The target is the HTH-type transcriptional regulator Xre.

Target sequence: MGEFYKVFKSLRQERGYSQAYLSDVLDISRSAISMYENGNREPDFETLEKIADFFQVDADYLLGHTKVSAIPAEKQTYEPTYEDIQSLIARNGKKLTVEQKQDIIRILLSDD

Starting binder sequence: SSEERFDRILRLMIEILESLVEEAVEAGLSPRSARRIRRAFKRAARSNRRNSRRLARALRNMFRTADWLYRRLRRRRQ

This is the structural model for those sequences.
């Protein structure tokens, strides 16, 4: 078994995802997620790429082959920026008031 | 009250996120995946409702998930 299980578990915990959440959003069974984290199973290539893309790391980092992802640190952000939020709001075509946009941004960029 | 304002904003965030899932379905996301993602969003919001820091993190994580869906499906559609 490689080091995938250590890196995968670390990413999940650091980002604050539950196993159930990842199972649902990645369409991977709960048992597979558990086996990935316990080292009892490794994902196939297609699944590995999906996981790497979701966490915004490269596959070599996810496999534990490197200690630093080749993806630039600025692109490895797991926190949305003001620009990310604006882009998603504009992209969905839904019209929101200025106040509503500001309220959403305030929540996403604040701790409280 | 600040809780009512926060609850209203939470509802708006969920509406945006669900709209993005609808776009993903139009782009080829399976109905099964869509149901699972919507369920994940509802559960994360509900289970963290009493802790504002955990709820804010959950909302940020849901936002990242929606952005990931958009990027992934746009690439497959091109």
């Amino acid at each position: 078994m490689g080091e995938f299980y250590k890196v995968f578990k670390s990413l999940r915990q650091e980002r604050g995802y539950s196993q159930a959440y990842l199972s649902d959003v990645l369409d991977i069974s709960r048992s597979a997620i558990s086996m990935y984290e316990n080292g009892n199973r490794e994902p196939d290539f297609e699944t590995l790429e999906k996981i790497a893309d979701f966490f915004q790391v490269d596959a070599d980092y996810l496999l534990g082959h490197t200690k630093v992802s080749a993806i630039p640190a600025e692109k490895q952000t797991y926190e949305p920026t003001y620009e990310d939020i604006q882009s998603l709001i504009a992209r969905n075509g839904k019209k929101l008031t200025v106040e509503q946009k500001q309220d959403i941004i305030r929540i996403l960029l604040s701790d409280d | 009250s600040s809780e009512e304002r926060f609850d209203r904003i939470l509802r708006l965030m969920i509406e945006i996120l669900e709209s993005l899932v609808e776009e993903a379905v139009e782009a080829g996301l399976s109905p099964r995946s869509a149901r699972r993602i919507r369920r994940a969003f509802k559960r994360a919001a509900r289970s963290n409702r009493r802790n504002s820091r955990r709820l804010a993190r959950a909302l940020r994580n849901m936002f990242r998930t929606a952005d990931w869906l958009y990027r992934r499906l746009r690439r497959r559609r091109q």

All structures described here, and every gain, loss or neutral effect in binding, are computational estimates rather than measurements.

In trial 1, the model says Ser19→Ala strengthens the interface with the target. Position 19 is on the binder's first helix, where the serine only grazes target Asn92; the alanine rests firmly against it. Nearby, binder Arg5 adds a salt bridge with target Glu99, Met13 reaches Ile107 and Ile16 reaches Ile89. A likely reason is that alanine drops a hydroxyl that had no partner on the target. Ala19 is carried forward into the working design.

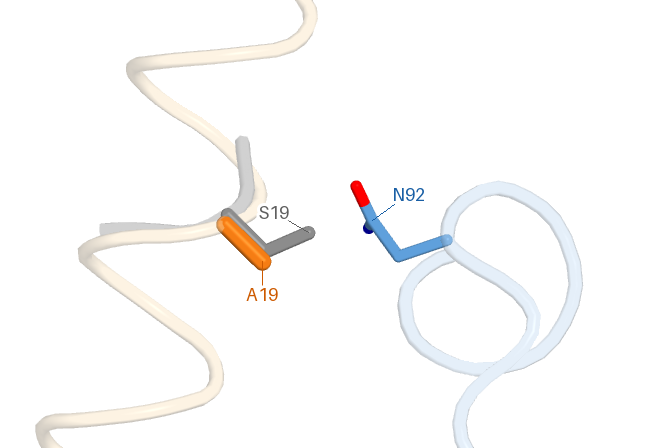
Close-up of Ser19→Ala, with the old side chain in gray, the new one in orange and target residue Asn92 in blue. Dashes in these pictures mark polar contacts in a single prediction; the discussion ignores those that don't recur across predictions.

In trial 2, the Ser47→Glu variant of the binder is predicted to engage the target about as strongly as the working design does. Residue 47 belongs to the second helix and has no steady contact with the target as either serine or glutamate. The model does lose two contacts elsewhere, Ile9 with target Ile104 and Ile16 with target Ile89, without a clear cost. The simplest inference is that this position lies outside the interface, so its charge matters little. The mutation is not kept.

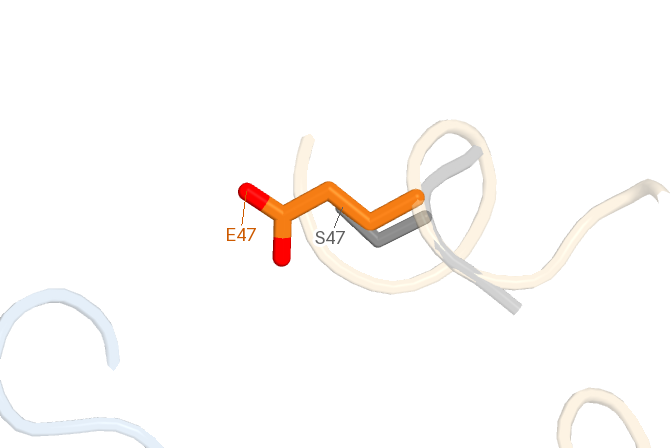
Close-up of Ser47→Glu, with no target residue close enough to be drawn.

Trial 3 changes two residues of the third helix. Following Asn61→Arg and Thr65→Arg, the modelled binder–target complex shows severely impaired binding. In the working design, Asn61 hydrogen-bonds to the backbone of target Arg15 and to Tyr17, and lies against Tyr17; Thr65 hydrogen-bonds to target Tyr21 and touches Val25. The variant has no reliably predicted placement on the target, so no new contacts can be described. Two long, positively charged side chains probably fit poorly where small polar ones sat, close to the target's own Arg15. The mutations were made together, so their separate effects are unknown, and both are dropped.

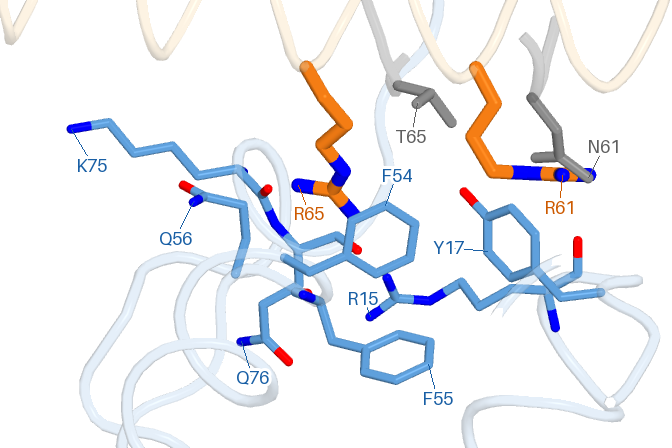
Close-up of Asn61→Arg and Thr65→Arg, the variant laid onto the earlier design's pose, with target residues including Arg15, Tyr17, Phe54 and Gln56.

In trial 4, predicted affinity for the variant with Ile16→Val and Asp67→Ala goes up. On the first helix, Ile16 lies against target Ile89, while Val16 makes only marginal contact with Ile89 and Leu96. On the third helix, Asp67 sits against target Tyr78, and Ala67 turns to Ile85 instead. Arg60 gains contact with Ile107, but Glu15 loses a salt bridge with target Lys94, and Glu23 and Arg53 lose their contacts with Arg91 and Asp112. This balance does not explain the gain, though removing a charge beside hydrophobic Ile85 may help. Neither mutation can be credited alone; both enter the working design.

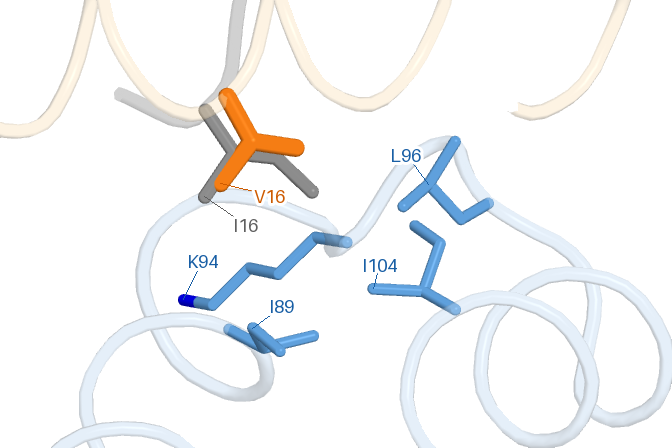
Close-up of Ile16→Val, with target residues Ile89, Lys94, Leu96 and Ile104.

In trial 5, in comparison to the working design, the binder carrying Ile9→Phe and Arg75→His shows a predicted loss of affinity for the target. Ile9, on the first helix, touches target Gln100, Asp103, Ile104 and Ile107; Phe9 keeps only Asp103 and Ile107. Arg75, near the end of the third helix, forms a salt bridge with target Asp53, and His75 has no steady contact. Met13 and Arg60 also lose Ile107, while Arg53, Arg64 and Tyr70 gain contacts with Asp112, Pro80 and Arg91. Histidine is shorter than arginine and less reliably charged, which may contribute, but the pair cannot be separated. Both original residues stay.

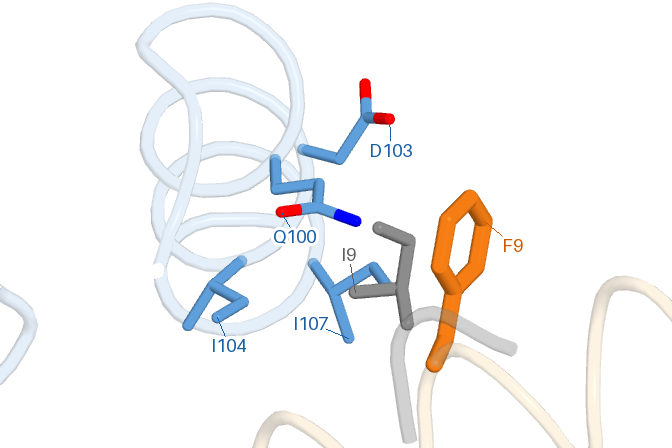
Close-up of Ile9→Phe, with target residues Gln100, Asp103, Ile104 and Ile107.

In trial 6, the Arg36→Trp variant is built from the working design. Toward the target, it is predicted to be by far the weaker binder. Arg36 is on the second helix, where it forms salt bridges with target Asp24 and Asp27 and hydrogen bonds to both the side chain and the backbone of Ser23. With tryptophan there, the model finds no dependable placement for the binder, so the new side chain's contacts remain unknown. Tryptophan carries no charge to answer the two aspartates, which plausibly accounts for much of the loss. Arg36 is retained.

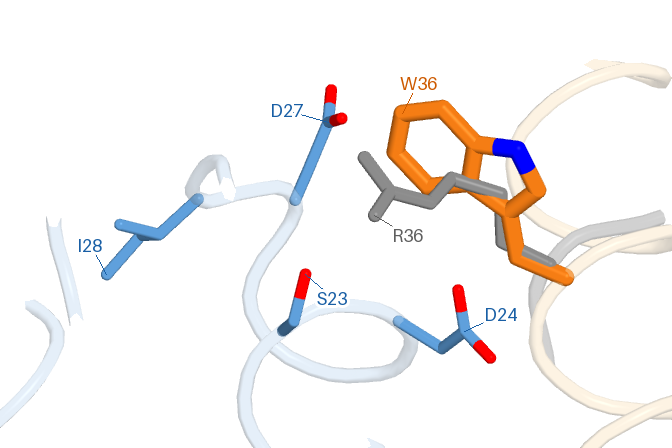
Close-up of Arg36→Trp, the variant laid onto the earlier design's pose, with target residues Ser23, Asp24, Asp27 and Ile28.

In trial 7, the model says Phe41→Met together with Asn61→Ser greatly weakens the interface with the target. Phe41, on the second helix, rests against target Tyr21, whereas Met41 has no steady contact. On the third helix, Ser61 still touches target Tyr17 but lacks asparagine's hydrogen bond to the backbone of Arg15. Ala44 also loses Tyr21, Ile9 loses Gln100 and Arg72 loses its salt bridge with Glu49; only Tyr70 gains, against Arg91. Loss of an aromatic contact and of a hydrogen bond could both matter, and the trial does not divide the blame. Neither mutation is adopted.

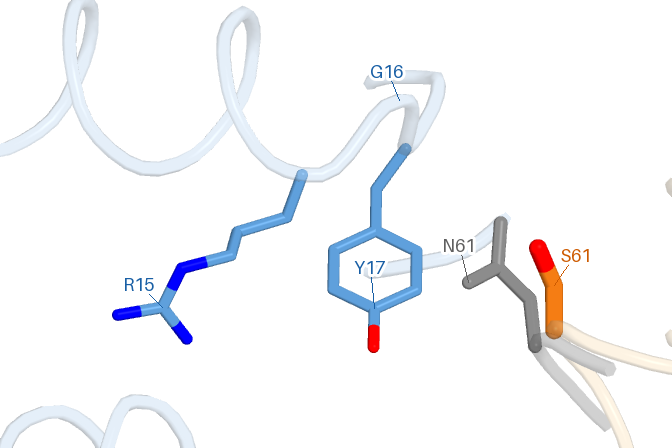
Close-up of Asn61→Ser, with target residues Arg15, Gly16 and Tyr17.

In trial 8, the variant of the binder with Leu20→Ile and Leu69→Ile is predicted to engage the target more strongly than the working design does. Leu20, on the first helix, lies against target Leu88; Ile20 keeps that contact and adds Asn92. Residue 69, on the third helix, has no steady target contact before or after. The extra contact at position 20 may contribute, since the side chain stays hydrophobic and about the same size, but no variant tests either mutation alone. Both are carried forward.

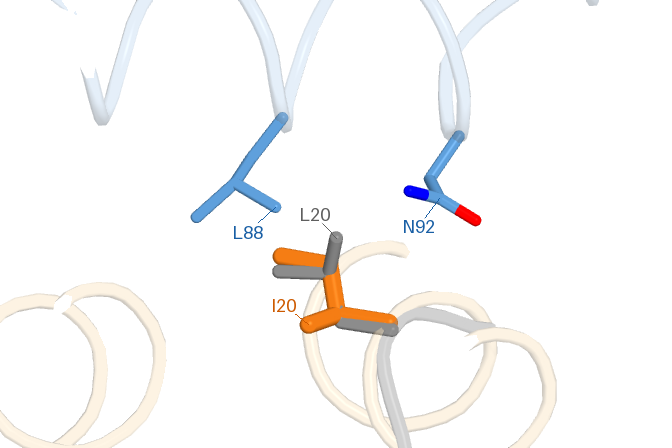
Close-up of Leu20→Ile, with target residues Leu88 and Asn92.

In trial 9, following Ala40→Ile and Arg57→Met, the modelled binder–target complex shows severely impaired binding. On the second helix, Ile40 touches the same target residues as Ala40, Tyr21 and Asp24. On the third, Arg57 only grazes target Asp112, and Met57 loses even that. The larger changes are in neighbors: Arg36 loses both hydrogen bonds to Ser23, and Arg39 its salt bridge with Asp24. Asn61 gains hydrogen bonds involving Gly16 and Tyr21, and Trp68 gains Val25, without rescuing the prediction. The bulkier isoleucine may disturb the arginines around it, though Met57 is not excluded as a cause. The working design is unchanged.

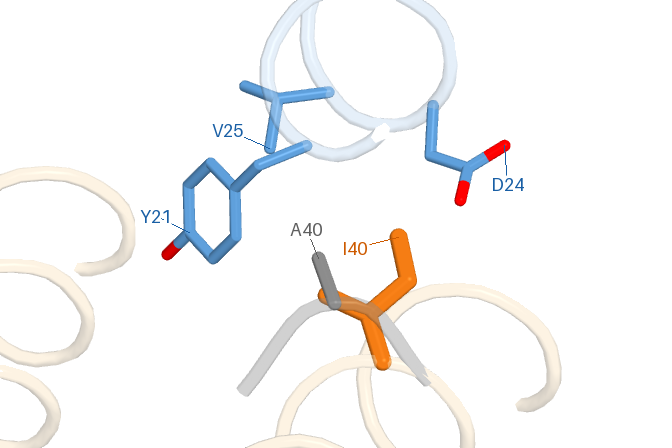
Close-up of Ala40→Ile, with target residues Tyr21, Asp24 and Val25.

In trial 10, predicted affinity for the Phe63→Val variant goes down sharply. Phe63 faces the target from the third helix and nestles against Ile85, Ile89 and Leu108. Val63 keeps Leu108 and touches Pro80 and Leu88, but loses the two isoleucines. Met13, Thr65 and Tyr70 lose contacts with target Ile107, Phe54 and Leu88, while Val16 gains Asn92 and Arg64 gains a salt bridge with Glu79. Valine is smaller and not aromatic, so it probably fills this hydrophobic site less well. Phe63 stays.

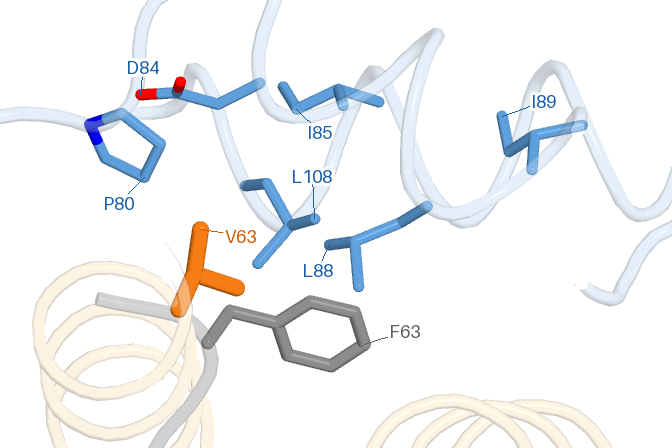
Close-up of Phe63→Val, with target residues Pro80, Asp84, Ile85, Leu88, Ile89 and Leu108.

In trial 11, in comparison to the working design, the binder carrying Met13→Ala and Tyr70→Leu shows almost no predicted change in affinity for the target. On the first helix, Met13 touches target Ile104, Ile107 and Leu108, and Ala13 keeps only Ile104. On the third, Tyr70 sits against Leu88 and Arg91, which Leu70 merely grazes. Arg32 loses a salt bridge with Asp27 and Arg36 its hydrogen bond to the Ser23 backbone, while Arg60 gains one to the Leu108 backbone. From these losses a drop in predicted affinity might be expected, and the contacts do not show why none appears. The mutations are not kept.

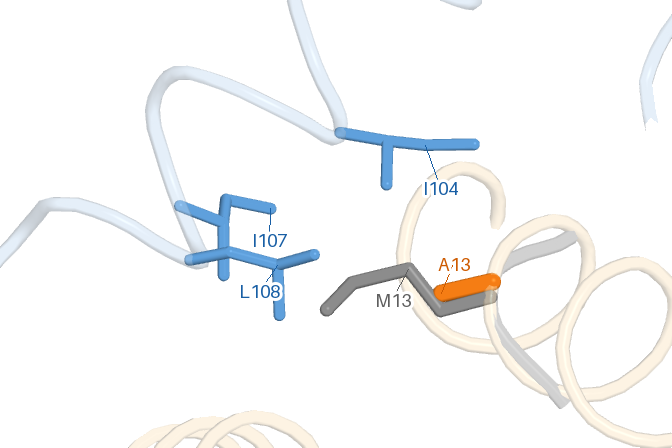
Close-up of Met13→Ala, with target residues Ile104, Ile107 and Leu108.

In trial 12, the Ile9→Val variant is built from the working design. Toward the target, it is predicted to be neither clearly stronger nor clearly weaker. Val9 still touches target Asp103, Ile104 and Ile107, giving up only Gln100. Valine is slightly smaller but equally nonpolar, which fits the neutral result. Isoleucine remains in the working design.

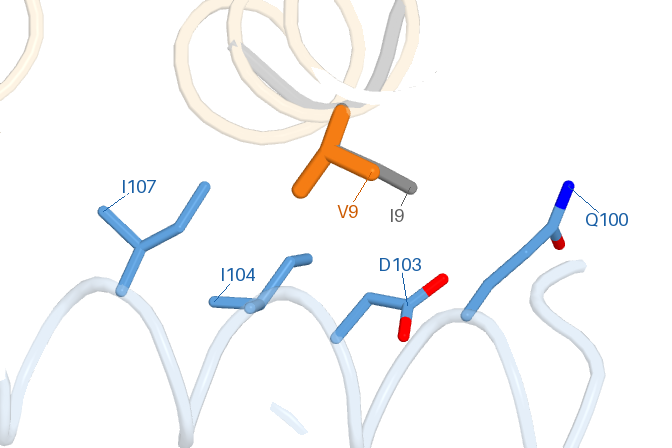
Close-up of Ile9→Val, with target residues Gln100, Asp103, Ile104 and Ile107.

In trial 13, the model says Arg60→Trp weakens the interface with the target. From the third helix, Arg60 forms a salt bridge with target Asp112, hydrogen-bonds to the backbone of Ile107 and Ser110, and lies along Leu108 and Ser110. Trp60 keeps Leu108 and gains Ile85, but makes none of those polar contacts. Tryptophan cannot replace arginine's positive charge, a probable reason for the decline. Arg60 is retained.

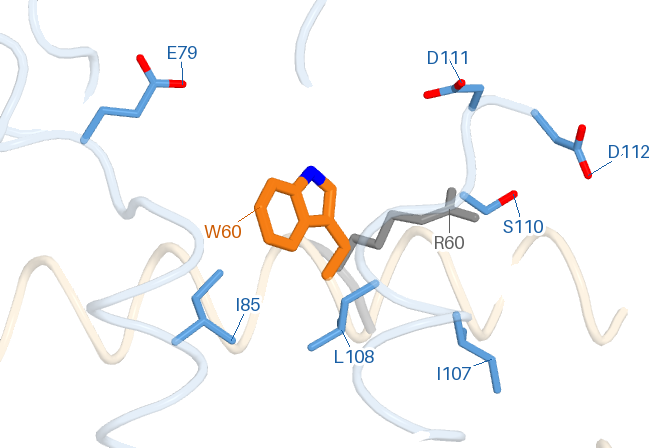
Close-up of Arg60→Trp, with target residues Glu79, Ile85, Ile107, Leu108, Ser110, Asp111 and Asp112.

In trial 14, the Phe63→Glu variant of the binder is predicted to engage the target far less strongly than the working design does. Phe63's contacts with target Ile85, Ile89 and Leu108 vanish, and Glu63 only grazes Leu88. The whole binder shifts in the model; Arg5 loses its salt bridges with Glu99 and Asp103, and Phe6 loses Ile107. A negative charge is likely to be poorly accommodated among these hydrophobic residues. The mutation is rejected.

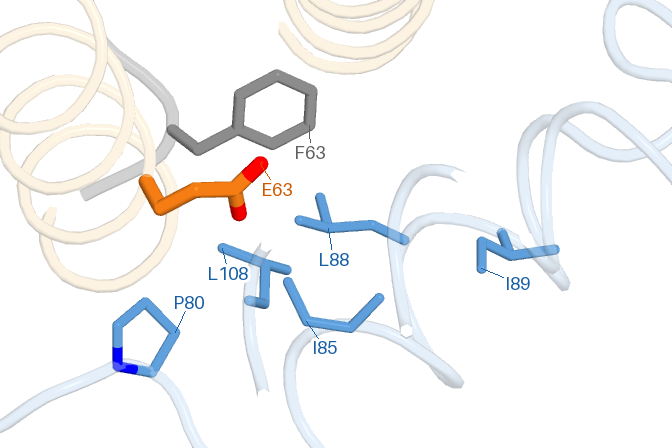
Close-up of Phe63→Glu, with target residues Pro80, Ile85, Leu88, Ile89 and Leu108.

In trial 15, following Val16→His and Arg72→Phe, the modelled binder–target complex shows severely impaired binding. His16, on the first helix, keeps target Ile89, loses Leu96, and gains contact with Asn92 and a hydrogen bond to its backbone. On the third helix, Arg72 forms salt bridges with target Glu49 and Asp53, while Phe72 has no steady contact. Phe63 also loses Ile85 and Ile89. The missing positive charge at position 72 is a plausible contributor, but the histidine may matter too. Val16 and Arg72 both stay.

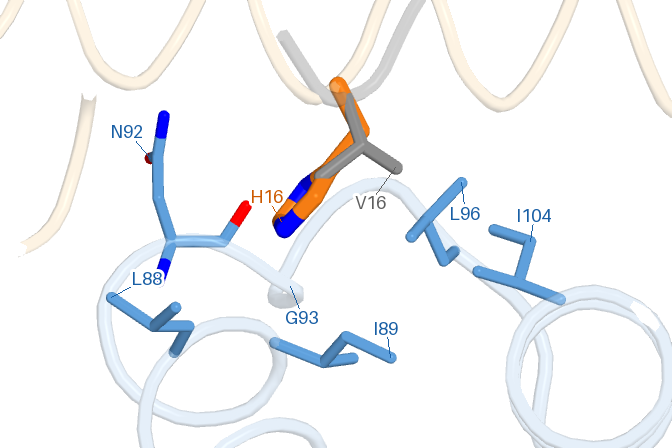
Close-up of Val16→His, with target residues Leu88, Ile89, Asn92, Gly93, Leu96 and Ile104.

In trial 16, predicted affinity for the variant with Ala40→Arg and Asn61→Phe goes down sharply. Arg40 keeps contact with target Tyr21 and forms a salt bridge with Asp24, yet Arg39 loses its own bridge to Asp24, Arg32 loses Asp27, and Arg36 loses its hydrogen bond to the Ser23 backbone. Phe61 touches Tyr17 and Tyr21 but has no side-chain hydrogen bond to offer in place of asparagine's two. The new arginine may simply compete with its neighbors for the same acidic residues. The two effects cannot be separated, and neither mutation is adopted.

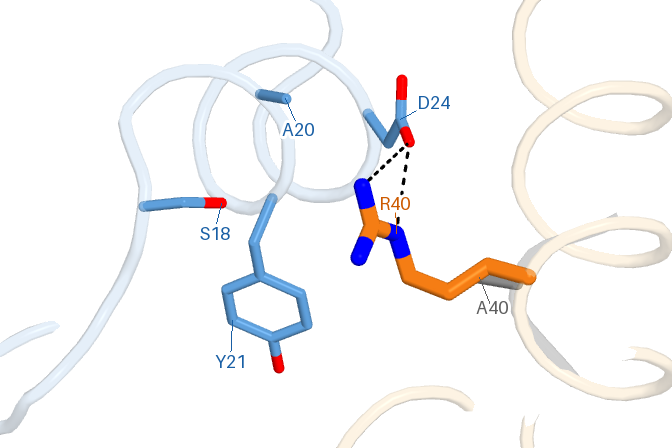
Close-up of Ala40→Arg, the old binder laid onto the new pose, with target residues Ser18, Ala20, Tyr21 and Asp24.

In trial 17, in comparison to the working design, the binder carrying Ala66→Ser shows essentially no predicted change in affinity for the target. Residue 66, on the third helix, just grazes target Leu88 with either side chain. Val16 gains Asn92 and Arg60 a hydrogen bond to the Asp112 backbone, with no clear benefit. So small a change at so slight a contact would be expected to matter little. Alanine stays.

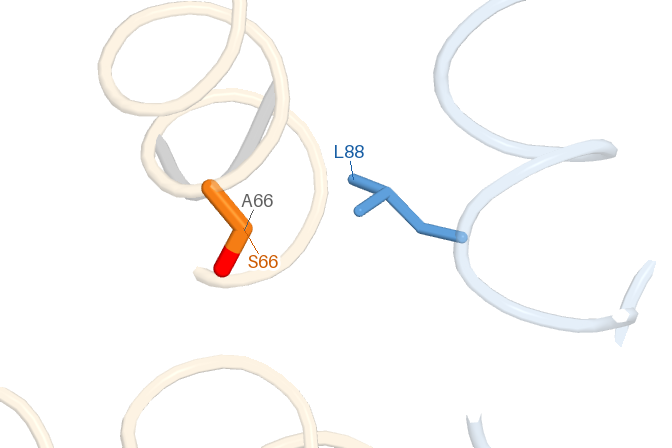
Close-up of Ala66→Ser, with target residue Leu88.

In trial 18, the variant with Ser33→Thr and Tyr70→Ile is built from the working design. Toward the target, it is predicted to be neither appreciably stronger nor weaker. Thr33, on the second helix, grazes target Asp27, where serine has no steady contact. Ile70 only skims Leu88 and Arg91, which Tyr70 holds more closely. Phe63 loses Ile85, while Val16 gains Asn92 and Arg72 gains Lys50. The modest contact at position 70 may be dispensable. The working design stands.

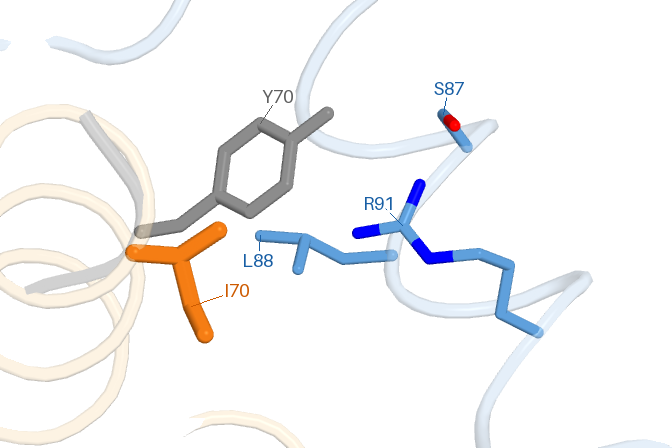
Close-up of Tyr70→Ile, with target residues Ser87, Leu88 and Arg91.

In trial 19, the model says Glu23→Ser together with Tyr70→Ser leaves the interface with the target largely intact. On the first helix, Ser23 keeps the hydrogen bond to target Asn92 but loses glutamate's salt bridge with Arg91. Ser70 barely meets Leu88 and Arg91. Ile9 loses Gln100 and Phe63 loses Ile89. The retained hydrogen bond may soften the change, although the contacts alone would suggest some loss. Neither mutation is kept.

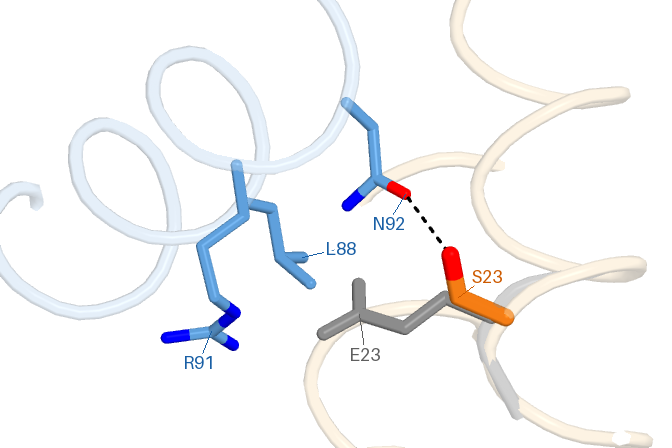
Close-up of Glu23→Ser, with target residues Leu88, Arg91 and Asn92.

The best design overall is therefore the one reached in trial 8, carrying Ile16→Val, Ser19→Ala, Leu20→Ile, Asp67→Ala and Leu69→Ile. It is predicted to bind far better than the starting design.

Final binder sequence: SSEERFDRILRLMIEVLEAIVEEAVEAGLSPRSARRIRRAFKRAARSNRRNSRRLARALRNMFRTAAWIYRRLRRRRQ

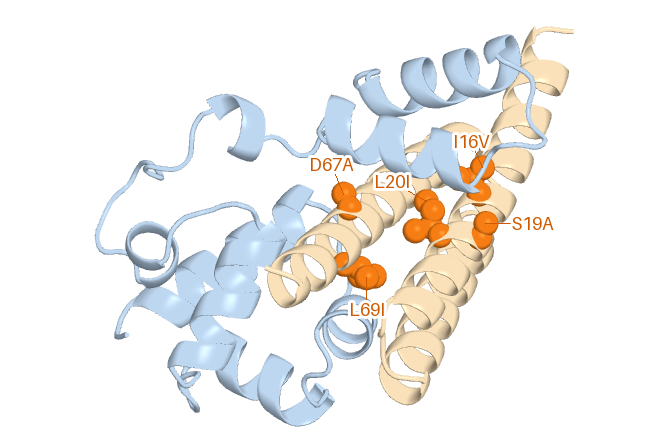
The whole final complex, with the target in pale blue, the binder in pale orange and the side chains that differ from the start as orange spheres.

The predictions favor a binder that meets this target with a hydrophobic center and positive charge around it. The clearest requirement is a large aromatic residue at position 63, against target Ile85, Ile89 and Leu108: both valine and glutamate, each tested alone, fare far worse. Arginine is strongly favored at position 36, facing Asp24 and Asp27, and clearly favored at position 60, near Asp112; tryptophan is a poor substitute at either. Arg72 and Arg75 also pair with acidic target residues, but their replacements were tested only alongside other mutations.

Asparagine looks best at position 61, where arginine, serine and phenylalanine all accompany large predicted losses, though always with a second mutation. Small alanine likewise looks preferable at position 40, since isoleucine and arginine both coincide with disrupted arginine contacts nearby. Phe41 and Thr65 probably deserve keeping, with the same reservation.

On the first helix, alanine suits position 19, and position 9 accepts isoleucine or valine. Valine at 16 and isoleucine at 20 belong to improved pairs, so their own shares are uncertain. Positions 47 and 66 tolerate the single changes tried, and position 70 appears forgiving, as leucine, isoleucine and serine all pass in combination. Overall, the predictions advise against placing charge in the hydrophobic center, giving up the arginines that face acidic residues, or crowding position 40.